Target, a bacterial HypC/HybG/HupF family hydrogenase formation chaperone: MCLAVPGKILEIKQADNAPGVGATGMVDFQGSRMEVGLAFTPDARVGDWVLVHAGFALNVLDEAEALETWKYLQMADVVPVDQSLNESI

Starting nanobody, numbered sequentially along the chain: EVQLVESGGGLVQPGRSLTLSCAASGSISSISASGWYRQAPGKQRELVAAILEEHTSYADSVKGRFTISRDNAKNSIYLQMNSLRPEDTALYYCARTEPYNPLGYYWGQGTQVTVSS

Modelled complex:
């Protein structure tokens, strides 16, 4: 099963040459930052939490949902804070 | 290197349907995101539809009329276009990403759809 992890959108940008599969954003995963595709969440804005899988945001979450999800992921040791995140999402 | 080839475009009357196909020459993982874009003369290119696994997204202007789908065995994606309107006239491109990489993508050369009143 592929992992889906909540992150907070820090910034949104369009591709700088030709459009990819939608806009992208820099997303913070509680300290780790990655570029994430936003094609499936076109209404997401800076400051929103999103659930990320396979390099793309799939849902917008409210903050309570996102923090509770992180709590469960960390309690289950599924996503260690400082490793394997890149391999999982 | 993956090459994408679109087909199925043409000239049709308003209200009719077309199916666009996009075949890849190389293997792409099912966890790659894929999409259809269109560009009409004098307008910016816009994302029409996208698919990743079971998740889909559509531009508001085509919701309810267009359906994106994927056939992993044929390494192809499709765009079913129903209830076509003159404003759907455009050059249609498919795009695919590398797995887990929204910045690494491949483009086709496009197929023309013309809806003539």
């Amino acid at each position: 099963m592929c992992l889906a992890v909540p992150g907070k959108i820090l910034e949104i940008k369009q591709a700088d040459n030709a459009p990819g599969v939608g806009a992208t954003g820099m997303v913070d995963f509680q300290g780790s930052r990655m570029e994430v595709g936003l094609a499936f969440t076109p209404d997401a804005r800076v400051g929103d939490w999103v659930l990320v899988h396979a390099g793309f945001a799939l849902n917008v979450l409210d903050e309570a949902e996102a923090l509770e999800t992180w709590k469960y992921l960390q309690m289950a040791d599924v996503v260690p804070v400082d490793q394997s995140l890149n391999e999982s999402i | 290197e993956v090459q994408l080839v679109e087909s199925g475009g043409g000239l049709v009357q308003p209200g009719r349907s077309l199916t666009l196909s996009c075949a890849a020459s190389g293997s792409i993982s099912s966890i790659s995101a894929s999409g259809w874009y269109r560009q009409a003369p004098g307008k910016q290119r816009e994302l029409v539809a996208a698919i990743l696994e079971e998740h889909t997204s559509y531009a508001d202007s085509v919701k309810g009329r267009f359906t994106i789908s994927r056939d992993n065995a044929k390494n192809s994606i499709y765009l079913q276009m129903n209830s076509l309107r003159p404003e759907d006239t455009a050059l249609y491109y498919c795009a695919r990403t590398e797995p887990y990489n929204p910045l690494g993508y491949y483009w086709g050369q496009g197929t023309q759809v013309t809806v003539s009143s």

All structures and changes in binding described here were predicted, not measured.

## Variant 1

A95I/T97I, in the binder's CDR3, was predicted to weaken binding, and the starting design remained the incumbent. T97 had rested against target V21, which A95 only grazed. I97 met target F56 instead, and I95 had no stable contact. The pose shifted, and binder Y37 and S57 lost their hydrogen bonds to the backbone of target G20 and A39, respectively. The added bulk may not have fitted the original pose.

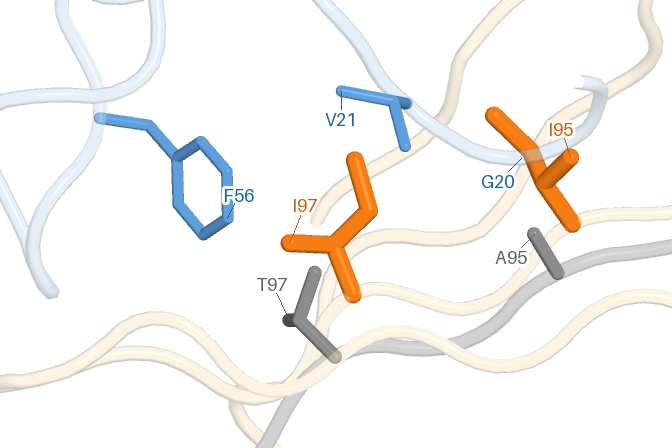
A95I/T97I near target G20, V21 and F56, with old side chains gray, new ones orange and target residues blue. Only one of the repeated predictions is pictured each time, with dashes for its possible hydrogen bonds; the text goes by what most predictions agree on, which may be fewer bonds.

## Variant 2

Predicted binding was essentially unchanged by A33V/Y105A, which was not carried forward. In CDR1, V33 touched target F40 and F56 just as alanine had. In CDR3, removing the Y105 ring gave up target P19 and G20, leaving a faint contact with target V21. Either the ring contributed little in this pose, or the valine offset its loss.

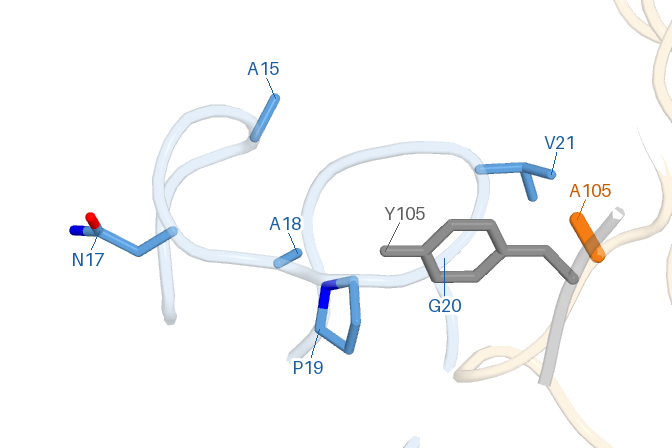
Y105A with target A15, N17, A18, P19, G20 and V21.

## Variant 3

The CDR3 variant Y100G/L103W was a poorer predicted binder than the incumbent. Y100 had lain against target A54 and I89, whereas glycine only brushed target A54 and G55. W103 added a hydrogen bond to target E35 but lacked the leucine's contact with target T24. The new bond apparently could not repay the lost packing, and glycine may also have loosened the loop.

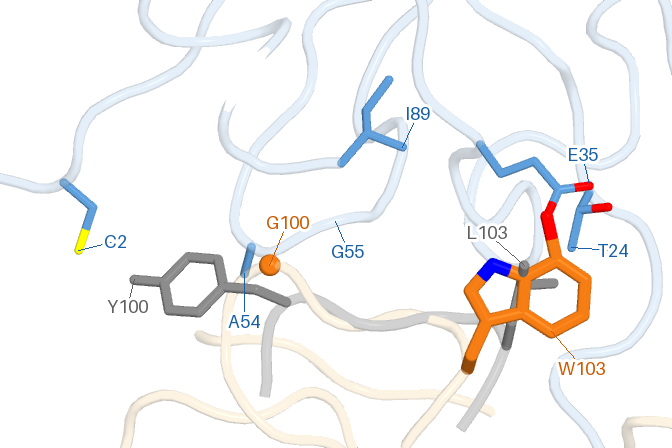
Y100G/L103W with target T24, E35, A54, G55 and I89.

## Variant 4

A33M/A50V was predicted to strengthen binding greatly and became the incumbent. M33 kept the alanine's partners, target F40 and F56, while V50 in CDR2 reached target A39 as well as F40. Larger nonpolar side chains probably filled the space around these aromatic rings more completely, although neither substitution could be credited alone. The gain came even though binder framework residue Y37 lost its hydrogen bonds to the backbone of target G20, V21 and G22.

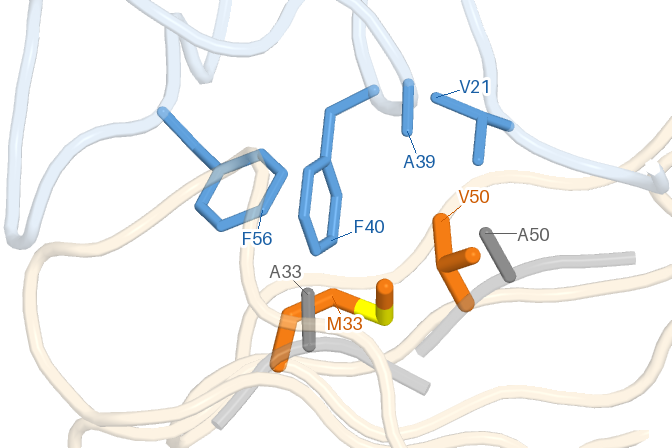
A33M/A50V with target V21, A39, F40 and F56.

## Variant 5

M33F/L52I was predicted to be harmful and was dropped. F33 touched target A39 in addition to F40 and F56, while binder V50 lost its own contact with that alanine. In CDR2, I52 met the same target residues as leucine: F40, A54 and F56. With the partners so similar, shape was a plausible cause, since a rigid ring or a β-branched side chain adapts less readily to its neighbours.

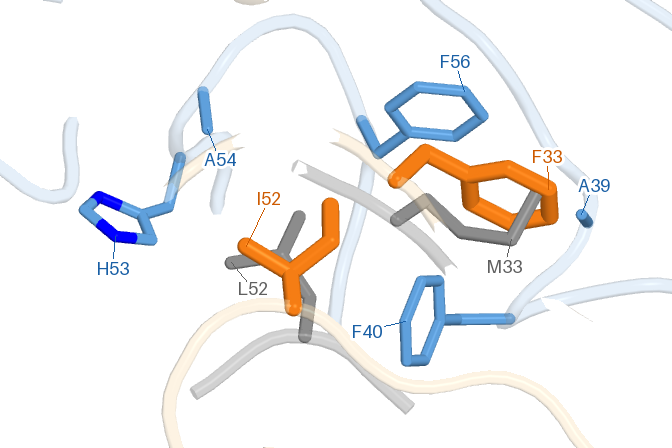
M33F/L52I with target A39, F40, A54 and F56.

## Variant 6

With L52M/T97S, predicted binding was reduced, so the incumbent stood. M52 retained target F40, A54 and F56 and added H53. S97 settled against target F56, which threonine had only skimmed, and binder L103 gained target T24. These added contacts did not explain the decline.

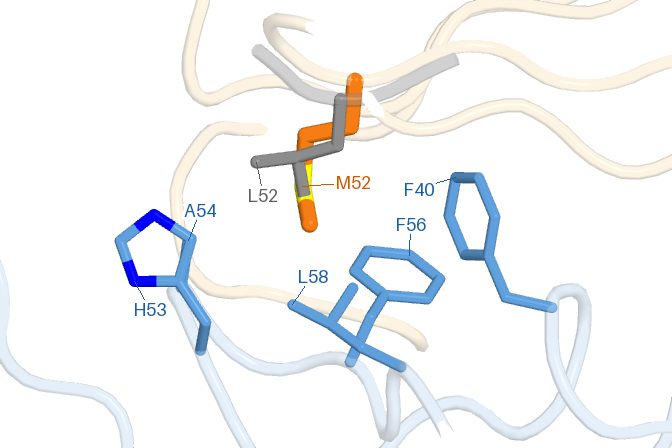
L52M with target F40, H53, A54, F56 and L58.

## Variant 7

M33W/P102F was predicted to be strongly deleterious and was discarded. In the incumbent, M33 had contacted target F40 and F56, and CDR3 residue P102 had sat against target V36, G37 and F56. The variant could not be placed reliably on the target, so its contacts were unknown. Large aromatics at both positions may have overcrowded the area around target F56.

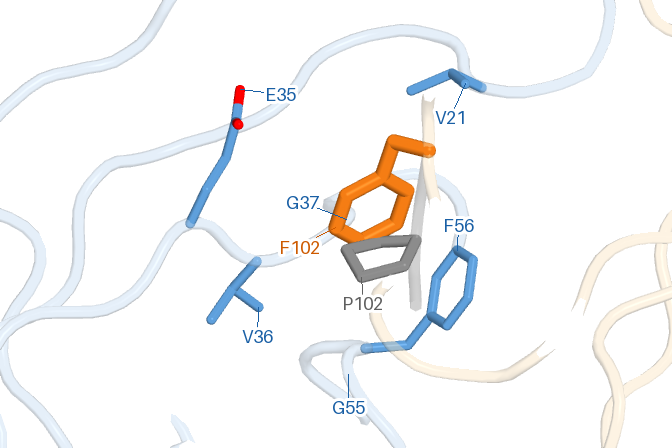
P102F with target E35, V36, G37 and F56.

## Variant 8

The CDR2 pair I51M/E53Y was predicted to weaken binding and was not kept. Binder position 51 made only marginal contact with target F40 before and after. E53 had formed a hydrogen bond with target H53, which tyrosine replaced with simple packing. Losing that polar pairing was a likely cost, though an effect of M51 within the nanobody could not be excluded.

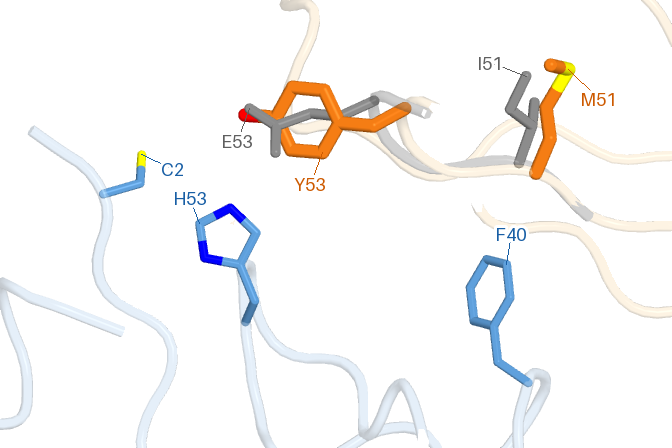
I51M/E53Y with target C2, F40 and H53.

## Variant 9

M33F/V50T was a much poorer predicted binder than the incumbent. F33 again added target A39 to the methionine's contacts, and T50 kept target F40 but lost A39. Threonine is about the size of valine but carries a hydroxyl, which may be costly to bury beside a phenyl ring. The steeper drop than with M33F/L52I fitted that reading without proving it.

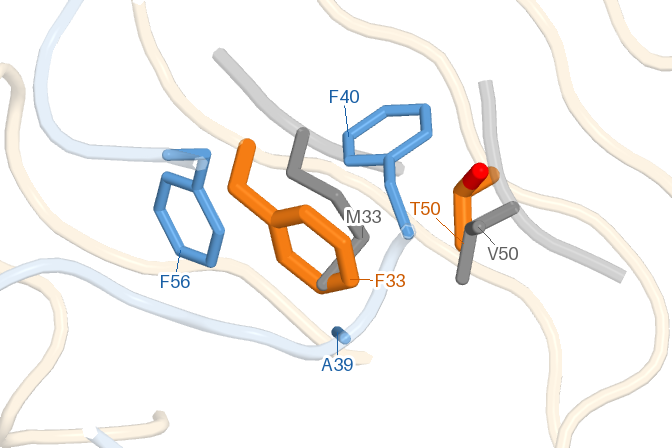
M33F/V50T with target A39, F40 and F56.

## Variant 10

Predicted binding was improved by S57Y/G104P, which joined A33M/A50V in the new incumbent. In CDR2, S57 had touched target F40 and hydrogen-bonded to its backbone. Tyrosine gave up the bond but spanned target F40 and P42, both good surfaces for an aromatic ring. Position 104 in CDR3 had no persistent target contact with either residue, yet nearby binder P102 exchanged target G37 for T24 and E35, and binder L103 gained target T24. Proline may have reshaped or stiffened the loop, so either substitution could have supplied the benefit.

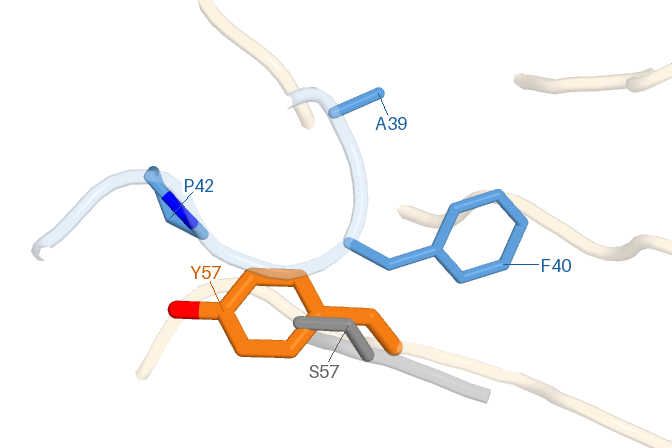
S57Y with target A39, F40 and P42.

## Variant 11

M33A/Y57T was predicted to be deleterious relative to the new incumbent. A33 kept target F56 but no longer reached F40. T57 lost target P42, while touching target A39 and F40 and hydrogen-bonding to the A39 backbone. Binder L47 and V50 both lost that alanine. The hydrogen bond seemed insufficient to make up for thinner nonpolar coverage.

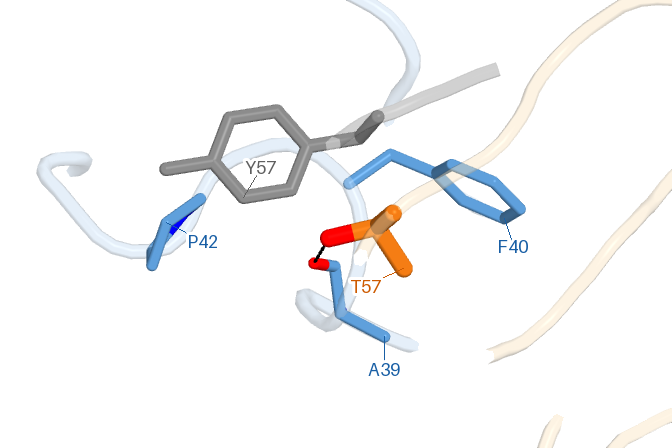
Y57T with target A39, F40 and P42.

## Variant 12

V50A/Y105A sharply reduced predicted binding and was set aside. A50 held target F40 but lost A39, as did binder framework residue L47 lose that target alanine. Y105 had lain against target G22, whereas A105 found no lasting partner. Y105A had been tolerated alongside A33V in the starting design, so the damage could have come from V50A, from a greater role for the tyrosine in this incumbent, or from both.

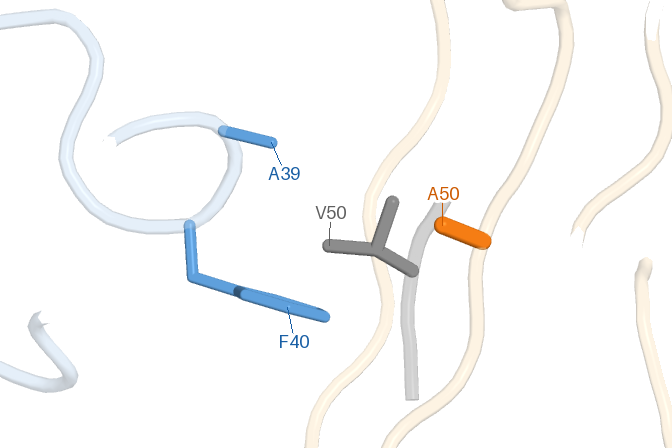
V50A with target A39 and F40.

## Variant 13

M33V/Y57S was predicted to be harmful, leaving the incumbent in place. V33 still touched target F40 and F56, but S57 retained only target F40 and lost P42. Elsewhere, binder L52 lost target F56 and binder P102 lost target T24. The shorter side chains probably covered the aromatic patch less fully.

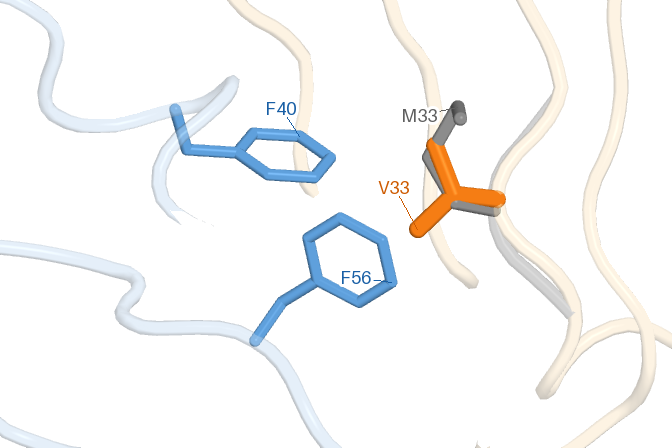
M33V with target F40 and F56.

## Variant 14

M33I/T56N was predicted to weaken binding severely and was rejected. Isoleucine met target F40 and F56 as methionine had, and CDR2 position 56 only grazed target F40 with either residue. Binder V50 lost target A39, a small change for so large a drop. A poor fit of the branched isoleucine or an altered CDR2 conformation was possible, but the contacts did not settle it.

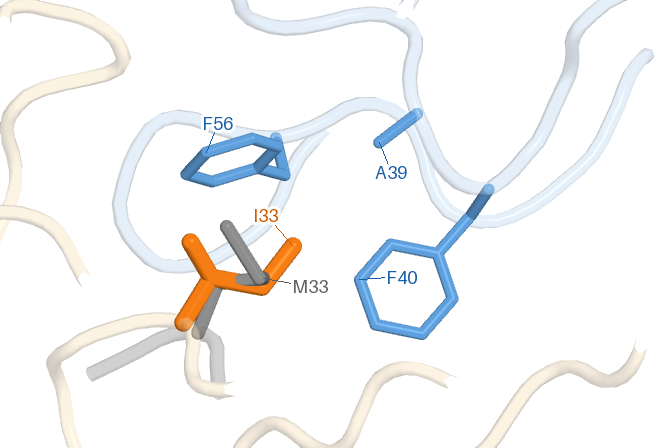
M33I with target A39, F40 and F56.

## Variant 15

V50W/L103I was a far poorer predicted binder and was not retained. V50 had fitted against target A39 and F40, and L103 against target T24. No dependable bound arrangement emerged for the variant. Tryptophan was probably too large for the space valine had occupied, although its effect was not separated from that of L103I.

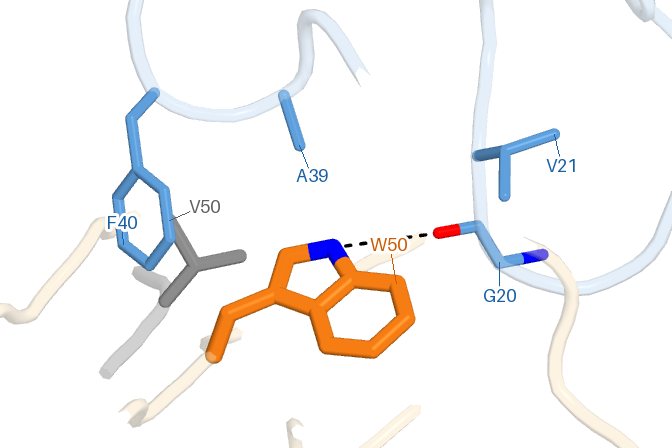
V50W with target G20, V21, A39 and F40.

## Variant 16

Predicted binding was reduced with L103I/Y105G, and the incumbent stayed. I103 preserved the leucine's contact with target T24, but G105 lost the tyrosine's contact with target G22. Binder V50 and Y100 also lost target A39 and C2, respectively, while binder T97 and P104 gained target F56 and V21. Replacing a ring with flexible glycine may have let CDR3 settle less favorably.

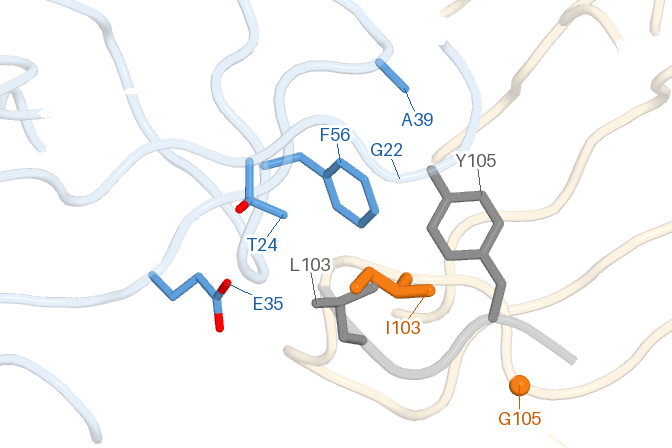
L103I/Y105G with target G22, T24, E35, A39 and F56.

## Variant 17

V50A/Y57N was predicted to be deleterious and was not adopted. Both new side chains touched target F40, but A50 lost target A39 and N57 lost target P42. Asparagine formed a hydrogen bond to the backbone of target A39. As with threonine at binder position 57, that bond apparently did not compensate for the combined loss of packing.

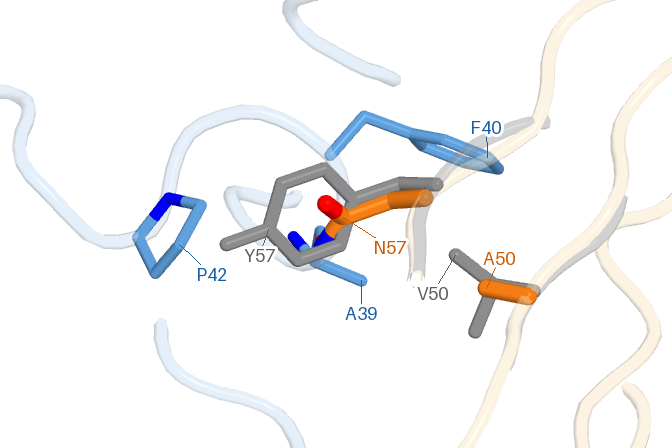
V50A/Y57N with target A39, F40 and P42.

## Variant 18

V50A/Y57S was a poorer predicted binder than the incumbent. Restoring these starting residues removed their packing against target A39 and P42, respectively, although serine hydrogen-bonded to the target A39 backbone. Because binder M33 and P104 were still present, the result suggested that V50, Y57 or both contributed something beyond those substitutions.

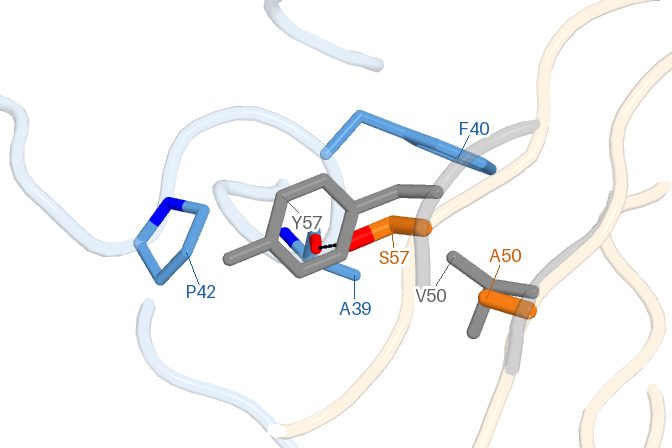
V50A/Y57S with target A39, F40 and P42.

## Variant 19

H55R/P102V was predicted to be very harmful, and the incumbent was retained. In CDR2, R55 kept the histidine's contact with target L58 and added target F40. V102 kept target E35 and V36, lost T24, and gained G37 and F56. The contacts alone did not account for so large a loss. Placing a charge beside nonpolar residues, or removing proline's constraint on CDR3, may have been responsible.

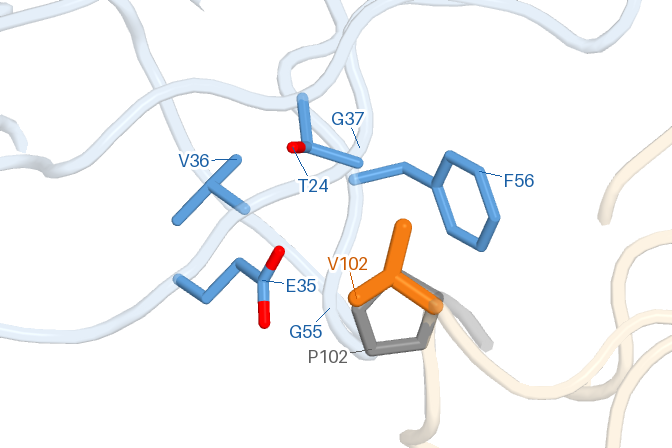
P102V with target T24, E35, V36, G37 and F56.

## Final design

The best design overall was variant 10, which carried A33M/A50V/S57Y/G104P and was a far better predicted binder than the start, with a confidently modelled interface.

Final sequence: EVQLVESGGGLVQPGRSLTLSCAASGSISSISMSGWYRQAPGKQRELVAVILEEHTYYADSVKGRFTISRDNAKNSIYLQMNSLRPEDTALYYCARTEPYNPLPYYWGQGTQVTVSS

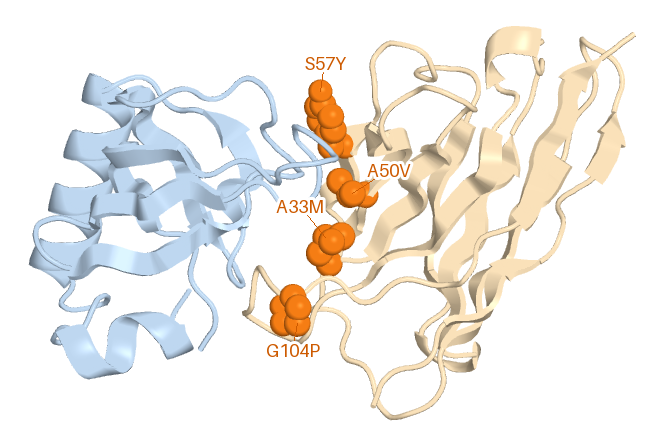
The whole final complex, with the target pale blue, the binder pale orange and side chains that differ from the start as orange spheres.

## What the predictions favored

The predictions favored close nonpolar coverage of target A39, F40, P42 and F56. The best combination placed flexible methionine at binder position 33, compact valine at 50, leucine at 52 and an aromatic tyrosine at 57. Beside that patch, binder E53 supplied a hydrogen bond to target H53, and binder H55 met target L58. Because substitutions came in pairs, preferences at single positions remained inferences.

In CDR3, the favored design kept tyrosines at 100 and 105, the former against target C2 and A54 and the latter against target G22. Binder P102 covered target T24, E35 and V36, with binder L103 alongside and P104 perhaps shaping the loop. Framework residues Y37, Q44, R45 and W107 lined target P19 and V21, and binder L47 met target A39.

The predictions argued against variants with aromatics or isoleucine at binder position 33, a smaller, polar or very bulky residue at 50, or a replacement for P102. They also disfavored variants that trimmed M33, Y57 or Y105 from the best design. Well-fitted packing generally appeared to matter more than backbone hydrogen bonds, and extra contacts alone did not ensure better predicted binding.